# Side-chain replacements in a minibinder against a Bacteroidota acetyltransferase

The surface this minibinder covers is mostly helical, with neighbouring loops, and it mixes small nonpolar side chains with polar and charged ones. It belongs to an acetyltransferase (GNAT) domain-containing protein from Bacteroidota, and the sequence here may represent just one domain.

Target sequence: MLFRETQVTDIPQLSKVRLSVQENRLSNPALVTAQHYHDYLSRRGKGWLCEVGGTVVGFAIADLQDHSIWALFVHPDYQGQGIGKRLHDLLLRWYFQQTRHAIWLSTGPGTRAAAFYRRQGWHETGRTKSGKIRFEREAD

Starting binder, 64 residues: MEDELEEFRQQGQFVRDMAEIIRQEPNASRRQARRAMETMLEQQNDAAGRAREAFARWLRGEDQ

Backbone model:
């Protein structure tokens, strides 16, 4: 397994991983465009990925403008191997080197992602309008 | 069937947008650019296959 920062040329594989997951599926795939990935990776934040044999199997993207984890996804076949935790830790370490602002995210209730964030010490602070759980985390 | 055709159209737009992004990326190597494009074209081929399968099912009278 190789962990590294994302590059713009990784976007097609990031999209492939994002579309492979069954939880938190996009209602309309067109809502997340190539330009969105580009903006988050070039202007708004930074991304990290895990690859196995040149194939991206997970990624995470921080958004410094919205103070959030914009994306954290692991391909279903690679879940349960600590990939998500390592991507999460890389993202948070970088994020809190940039700012002291608390970081947030949202995810579907009853999902593996929600259980993961609880285990990582995130605090539930409410629900979004769409019914997702809002989590927040402060710097250690 | 209509969903699969729309997916194919959306994937085509993603390929077009990504090609423009890659063409303008100053730090992309030729290998990185080729790999990105090959990945996108594979994804578009997969979407086309799903659309073709959905159309075949419709022709056989198998409602979606």
């Amino acid at each position: 397994m190789l962990f590294r920062e994302t590059q713009v040329t990784d976007i097609p594989q990031l999209s492939k991983v994002r579309l492979s997951v069954q939880e938190n599926r996009l209602s309309n795939p067109a809502l997340v465009t190539a330009q969105h990935y580009h903006d988050y990776l070039s202007r708004r934040g930074k991304g990290w990925l895990c690859e196995v044999g040149g194939t991206v199997v997970g990624f995470a993207i921080a958004d410094l403008q919205d103070h959030s984890i914009w994306a954290l996804f692991v391909h279903p076949d690679y879940q349960g191997q600590g990939i998500g935790k390592r991507l999460h830790d890389l993202l948070l370490r970088w994020y809190f080197q940039q700012t002291r602002h608390a970081i947030w995210l949202s995810t579907g209730p009853g999902t593996r992602a929600a259980a993961f964030y609880r285990r990582q010490g995130w605090h539930e602070t409410g629900r979004t309008k769409s019914g997702k759980i809002r989590f927040e985390r402060e710097a250690d | 069937m209509e969903d699969e055709l729309e997916e194919f159209r959306q994937q085509g737009q993603f390929v077009r947008d990504m090609a423009e992004i890659i063409r303008q990326e100053p730090n992309a190597s030729r290998r990185q650019a080729r790999r990105a494009m090959e990945t996108m074209l594979e994804q578009q081929n997969d979407a086309a296959g799903r659309a073709r399968e959905a159309f075949a099912r419709w022709l056989r009278g198998e409602d979606q």

Every structure and every effect on binding described here comes from computation, not from experiment. Each mutant is built from the working design, the best binder up to that point, and is compared with it. Replacements are always in the binder.

## 1. Gln32Leu + Ala36Val

With Gln32Leu + Ala36Val, predicted affinity falls sharply. Both positions lie in the binder's second helix, where Gln32 hydrogen-bonds to target Gln7 and rests against target Thr9, while Ala36 sits against target Thr9 and Pro12. The mutant cannot be placed reliably on the target. Leucine cannot make the side-chain hydrogen bond and branched valine may crowd a close fit, but their effects cannot be separated.

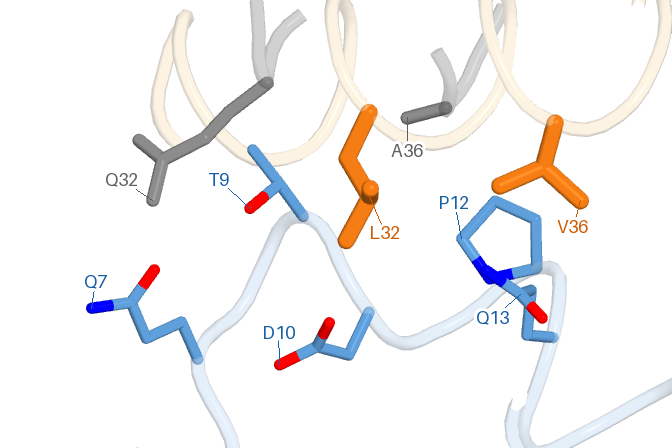
Gln32Leu + Ala36Val laid onto the earlier design's pose, with old side chains gray, new ones orange, and target Gln7, Thr9, Asp10, Pro12 and Gln13 blue. In every panel, a dashed line is a polar contact in that particular model; a bond that most other predictions lack is treated as absent in the text.

## 2. Ile21Phe + Ala36Tyr

Predicted affinity falls steeply for Ile21Phe + Ala36Tyr. In the working design, Ile21 of the first helix lies against target Ala34 and His38. The mutant has no dependable binding arrangement to inspect. Both replacements put an aromatic ring where a smaller side chain already reaches the target, so crowding is a plausible cause.

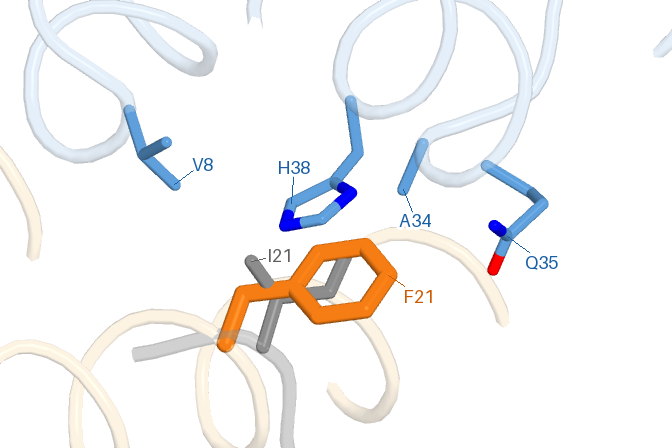
Ile21Phe beside target Val8, Ala34, Gln35 and His38.

## 3. Glu25Trp

The single replacement Glu25Trp makes predicted affinity fall far. Binder Glu25 sits in the loop between the two helices and only grazes target Val8. With tryptophan there, the binder's placement becomes uncertain. Since glutamate has little contact to lose, the large indole ring probably fits poorly or disturbs the loop.

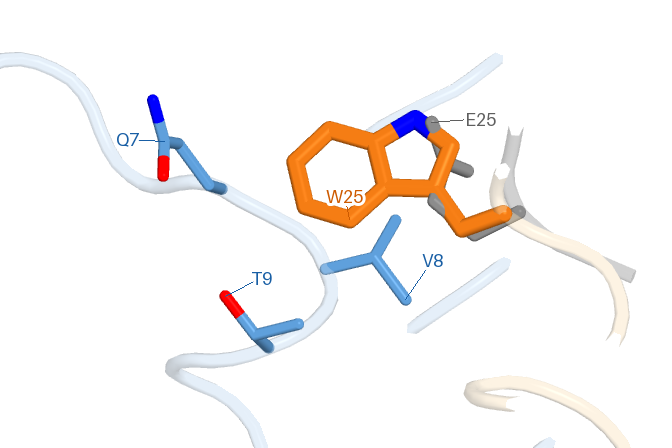
Glu25Trp with target Gln7, Val8 and Thr9.

## 4. Asp17Glu + Gln43Arg

For Asp17Glu + Gln43Arg, predicted affinity falls. Binder Asp17, in the first helix, hardly reaches target Ala34, whereas the longer glutamate hydrogen-bonds to its backbone. In the second helix, Arg43 keeps glutamine's hydrogen bond to the backbone of target Pro12 and adds one to target Ser15. Binder Glu25 also settles against target Val8.

These added contacts do not explain the loss. In general, a new hydrogen bond need not be a net gain, because its partners must first give up water.

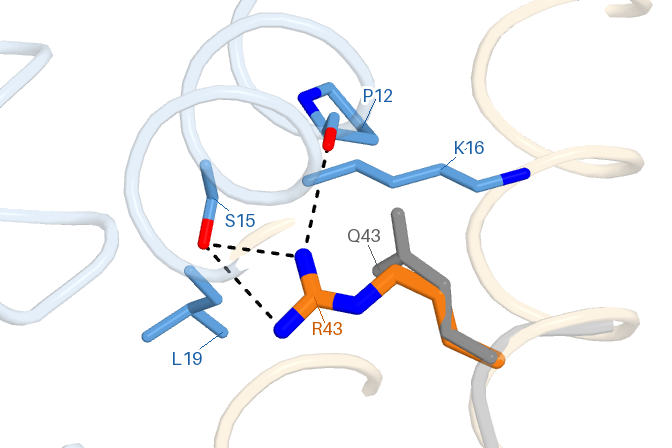
Gln43Arg near target Pro12, Ser15, Lys16 and Leu19.

## 5. Ala33Gly + Gln43Ala

Ala33Gly + Gln43Ala leaves predicted affinity about level, and the working design stays. Binder position 33, in the second helix, brushes target Thr9 as either alanine or glycine. Ala43 gives up the hydrogen bond to target Pro12 and makes no lasting contact, which suggests that this bond is worth little.

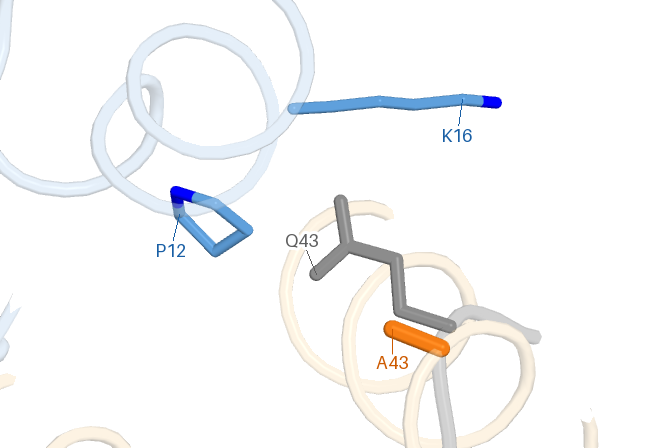
Gln43Ala with target Pro12 and Lys16.

## 6. Glu25Phe + Thr39Ile

A large fall in predicted affinity follows Glu25Phe + Thr39Ile. Binder Thr39, in the second helix, lies against target Pro12 and Gln13, and isoleucine exchanges its hydroxyl for more hydrocarbon. No trustworthy complex emerges. Phenylalanine at binder position 25 may cause the same trouble as tryptophan, although Thr39Ile could also contribute.

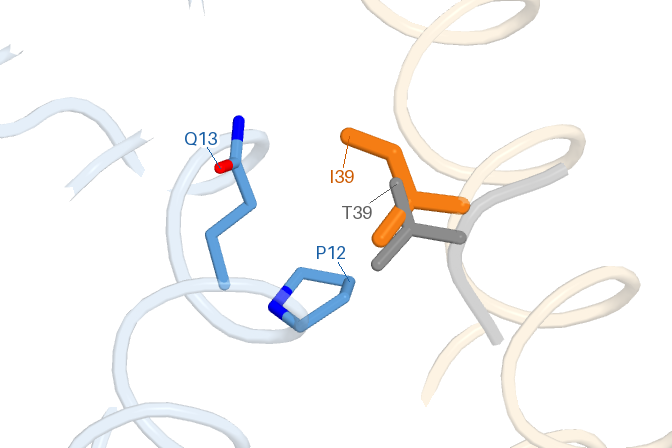
Thr39Ile beside target Pro12 and Gln13.

## 7. Glu25His + Gln32Ala

With Glu25His + Gln32Ala, predicted affinity rises. Where glutamate only skims target Val8, binder His25 nestles against both target Val8 and His38. Binder Ala32 loses the hydrogen bond to target Gln7 but stays against target Thr9. Elsewhere, binder Ile21 gains contact with target Val8, and binder Thr39 loses it with target Gln13.

Histidine's compact, polar ring may fill a space that suits larger, oilier rings poorly, though neither replacement is tested alone. Both enter the working design.

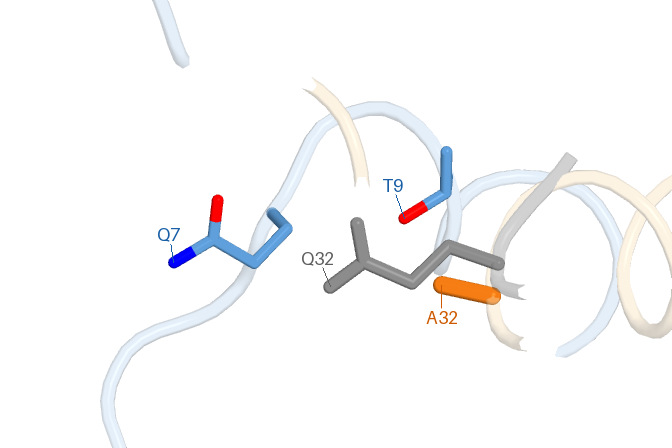
Gln32Ala with target Gln7 and Thr9.

## 8. Phe14Val + Asp17Glu

Predicted affinity falls heavily with Phe14Val + Asp17Glu. From the first helix, binder Phe14 spreads across target Pro12, Ser15 and Ala34, while valine keeps only a faint touch on Ala34. Binder Glu17 merely skims target Thr33, Ala34 and Gln35, and binder Arg35 comes near the similarly charged target Arg4. Losing the ring's broad contact is a likely explanation, but this pair does not isolate it.

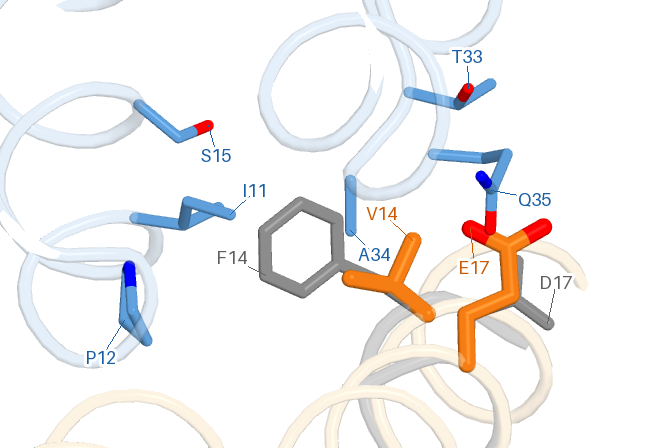
Phe14Val + Asp17Glu facing target Ile11, Pro12, Ser15, Thr33, Ala34 and Gln35.

## 9. Ala33Gly + Arg35Gly

Ala33Gly + Arg35Gly brings a fall in predicted affinity. Binder Arg35 has only light contact with target Gln13 and Gly54, and glycine loses even that. Binder position 33 still brushes target Thr9. Such small contact changes explain little, but glycine is flexible, and two close together may loosen the second helix.

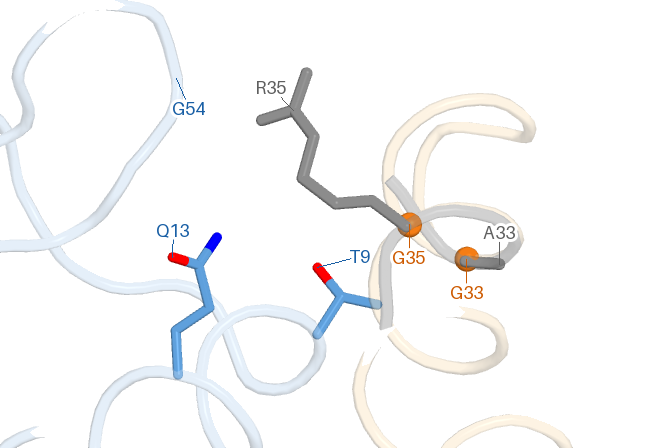
Ala33Gly + Arg35Gly with target Thr9, Gln13 and Gly54.

## 10. Phe14Leu + His25Tyr

For Phe14Leu + His25Tyr, predicted affinity falls sharply. The pair alters both the binder ring lying over target Pro12, Ser15 and Ala34 and the one meeting target Val8 and His38. The modelled complex is too uncertain to interpret. Leucine lacks phenylalanine's flat face, and tyrosine again puts a larger ring in the loop, so either could be responsible.

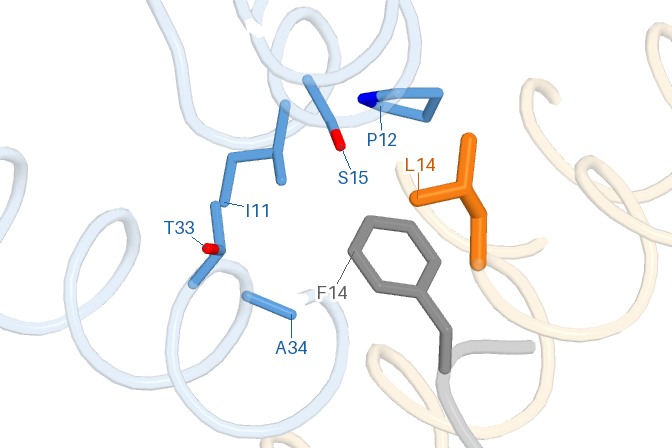
Phe14Leu among target Ile11, Pro12, Ser15, Thr33 and Ala34.

## 11. Phe14Val + Met18Leu

Predicted affinity falls a long way with Phe14Val + Met18Leu. Binder Met18 sits one helical turn from Phe14 and touches target Ile11, Pro12 and Ala34, so the two cover a shared nonpolar patch. The mutant finds no reliable position on the target. Both new side chains are hydrophobic, which suggests that this patch also demands reach and shape.

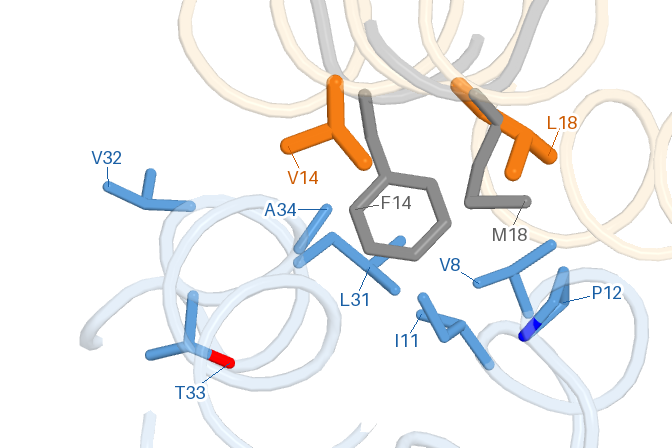
Phe14Val + Met18Leu with target residues including Val8, Ile11, Pro12, Thr33 and Ala34.

## 12. Met40Ala

The single replacement Met40Ala makes predicted affinity rise. Binder position 40, in the second helix, contacts target Pro12 with either side chain, and binder Arg35 now hydrogen-bonds to the backbone of target Gly54. Alanine favors helices and has no flexible chain to immobilize, and its small size may let this helix seat better. Ala40 joins the working design.

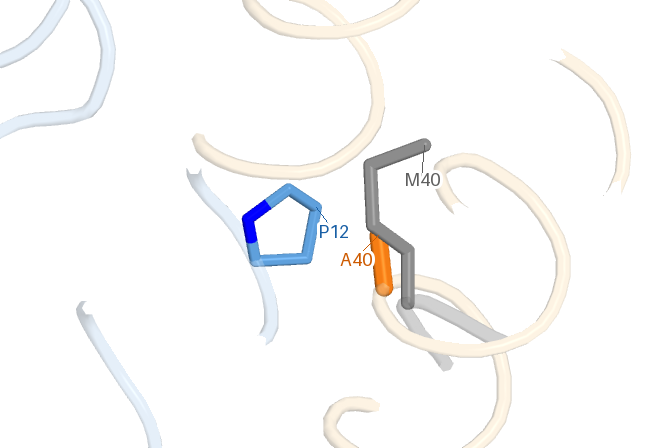
Met40Ala next to target Pro12.

## 13. Phe14Asp + Ile21Leu

With Phe14Asp + Ile21Leu, predicted affinity falls steeply. Binder Asp14 touches target Thr33 and Ala34 and hydrogen-bonds to the latter's backbone, but abandons phenylalanine's contacts with target Ile11, Pro12 and Ser15. Binder Leu21 keeps target Val8 and His38 while losing Ala34 and Gln35. A hydrogen bond from binder His25 to target His38 also disappears.

Binder Glu7 and Gln10 gain contact with target Pro29 and Thr33 respectively, and binder Glu42 forms a salt bridge with target Lys16. These outer gains apparently cannot repay a disrupted nonpolar centre.

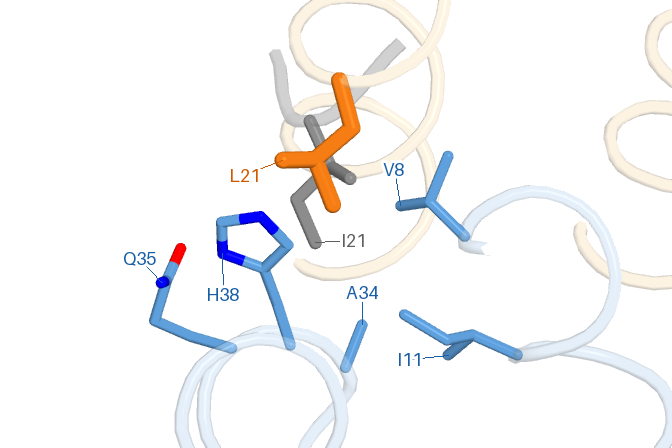
Ile21Leu with target Val8, Ile11, Ala34, Gln35 and His38.

## 14. Ala28Val

Predicted affinity is essentially unchanged by Ala28Val. In the binder's loop, valine turns alanine's glancing touch on target Thr9 into a fuller contact. The extra bulk seems to be tolerated without helping, and the working design keeps alanine.

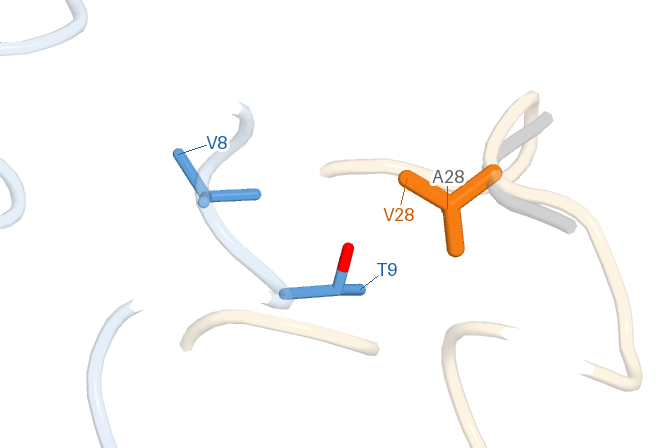
Ala28Val beside target Val8 and Thr9.

## 15. Ala33His + Ala36Leu

Ala33His + Ala36Leu produces a large fall in predicted affinity. Both binder alanines lie near target Thr9, with Ala36 also against target Pro12, and enlarging them leaves no convincing complex. As with valine and tyrosine at binder position 36, leucine may hold the second helix away from the target, although His33 could share the blame.

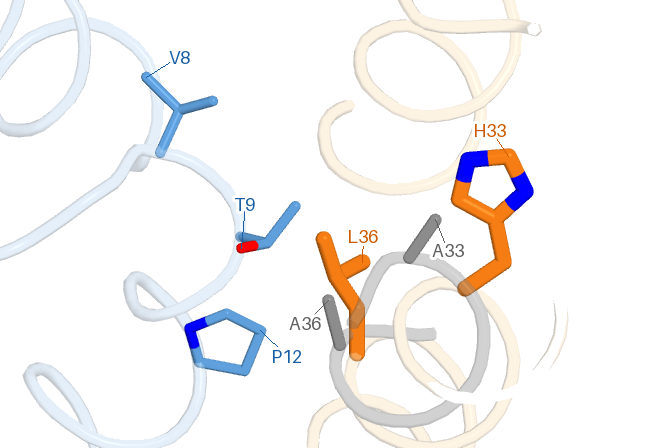
Ala33His + Ala36Leu with target Val8, Thr9 and Pro12.

## 16. Gln10Tyr + Gln43Leu

Predicted affinity rises for Gln10Tyr + Gln43Leu. In the first helix, binder Gln10 rests on target Ala30, whereas tyrosine covers Pro29 and Ala30 and hydrogen-bonds to the backbone of target Val32. Binder Leu43 trades the hydrogen bond to target Pro12 for contact with target Lys16, whose long hydrocarbon stem can suit a nonpolar neighbour.

Binder Asp3 also meets target Leu26, and binder Glu42 forms a salt bridge with target Lys16, though binder Arg50 approaches the positive charge of target Arg25. The wider interface plausibly explains the gain, and both replacements are carried forward.

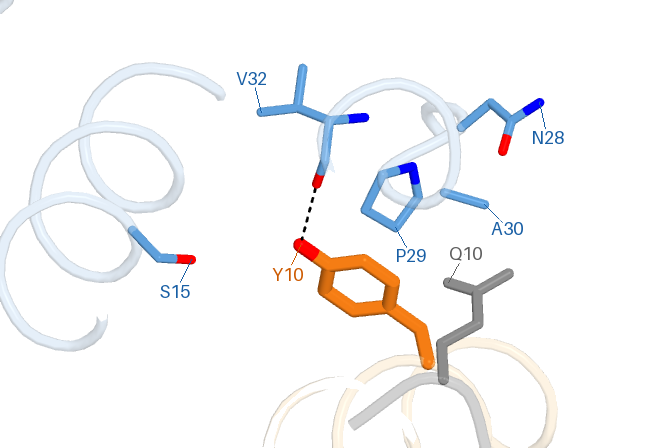
Gln10Tyr near target Ser15, Asn28, Pro29, Ala30 and Val32.

## 17. Ile21His + Ala36Tyr

For Ile21His + Ala36Tyr, predicted affinity falls sharply. Binder Ile21 spans target Val8, Ala34, Gln35 and His38, and binder Ala36 fits against target Thr9 and Pro12. The mutant's binding geometry is unresolved. A polar ring may substitute poorly for isoleucine, and tyrosine may be too large for alanine's place.

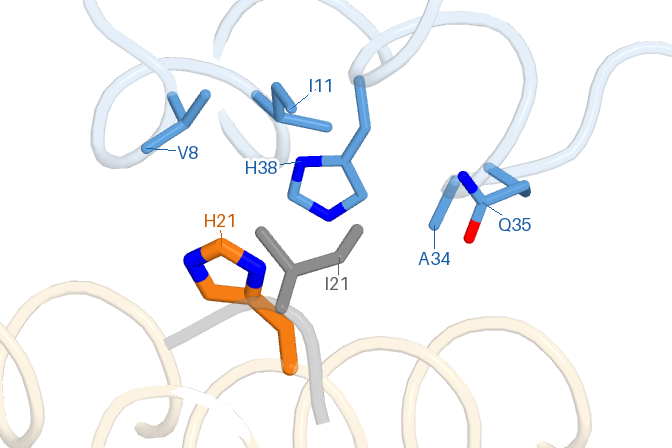
Ile21His with target Val8, Ile11, Ala34, Gln35 and His38.

## The resulting design

The best design is mutant 16, which carries Gln10Tyr + Glu25His + Gln32Ala + Met40Ala + Gln43Leu. Its predicted affinity is far above that of the start, and its interface is modelled with confidence.

Final sequence: MEDELEEFRYQGQFVRDMAEIIRQHPNASRRAARRAMETALELQNDAAGRAREAFARWLRGEDQ

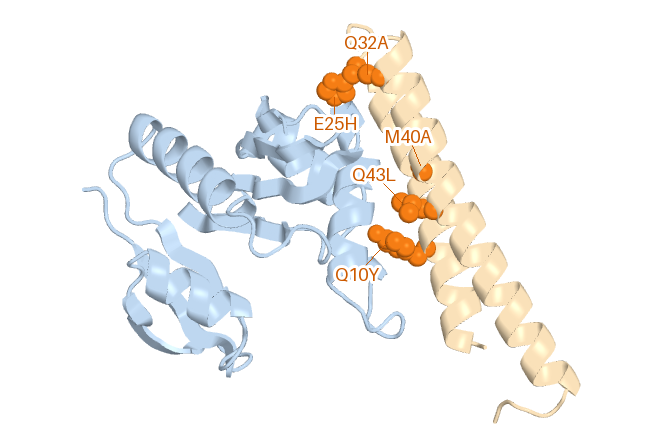
The whole final complex, with the target pale blue, the binder pale orange, and side chains that differ from the start as orange spheres.

## What this target wants from a binder

The predictions favor a nonpolar ridge on the binder's first helix, with Phe14, Met18 and Ile21 covering the patch around target Val8, Ile11, Pro12 and Ala34. Every mutant altering this ridge fares far worse, though each carries two replacements. At its ends, the favored design has a tyrosine at position 10 over target Pro29 and Ala30, and a compact histidine at 25 against target Val8 and His38.

On the second helix, the predictions favor small side chains facing target Thr9 and Pro12: alanine at binder positions 32, 36 and 40, with only the benefit at 40 shown in isolation. Farther along, binder Leu43 and Glu42 offer target Lys16 a nonpolar surface and an opposite charge.

The computed results argue against shrinking or charging binder Phe14, enlarging Ala36, placing tryptophan, phenylalanine or tyrosine at 25, and putting glycines at both 33 and 35. Overall, they favor side chains that match the available space, and an added hydrogen bond or contact is no guarantee of higher predicted affinity.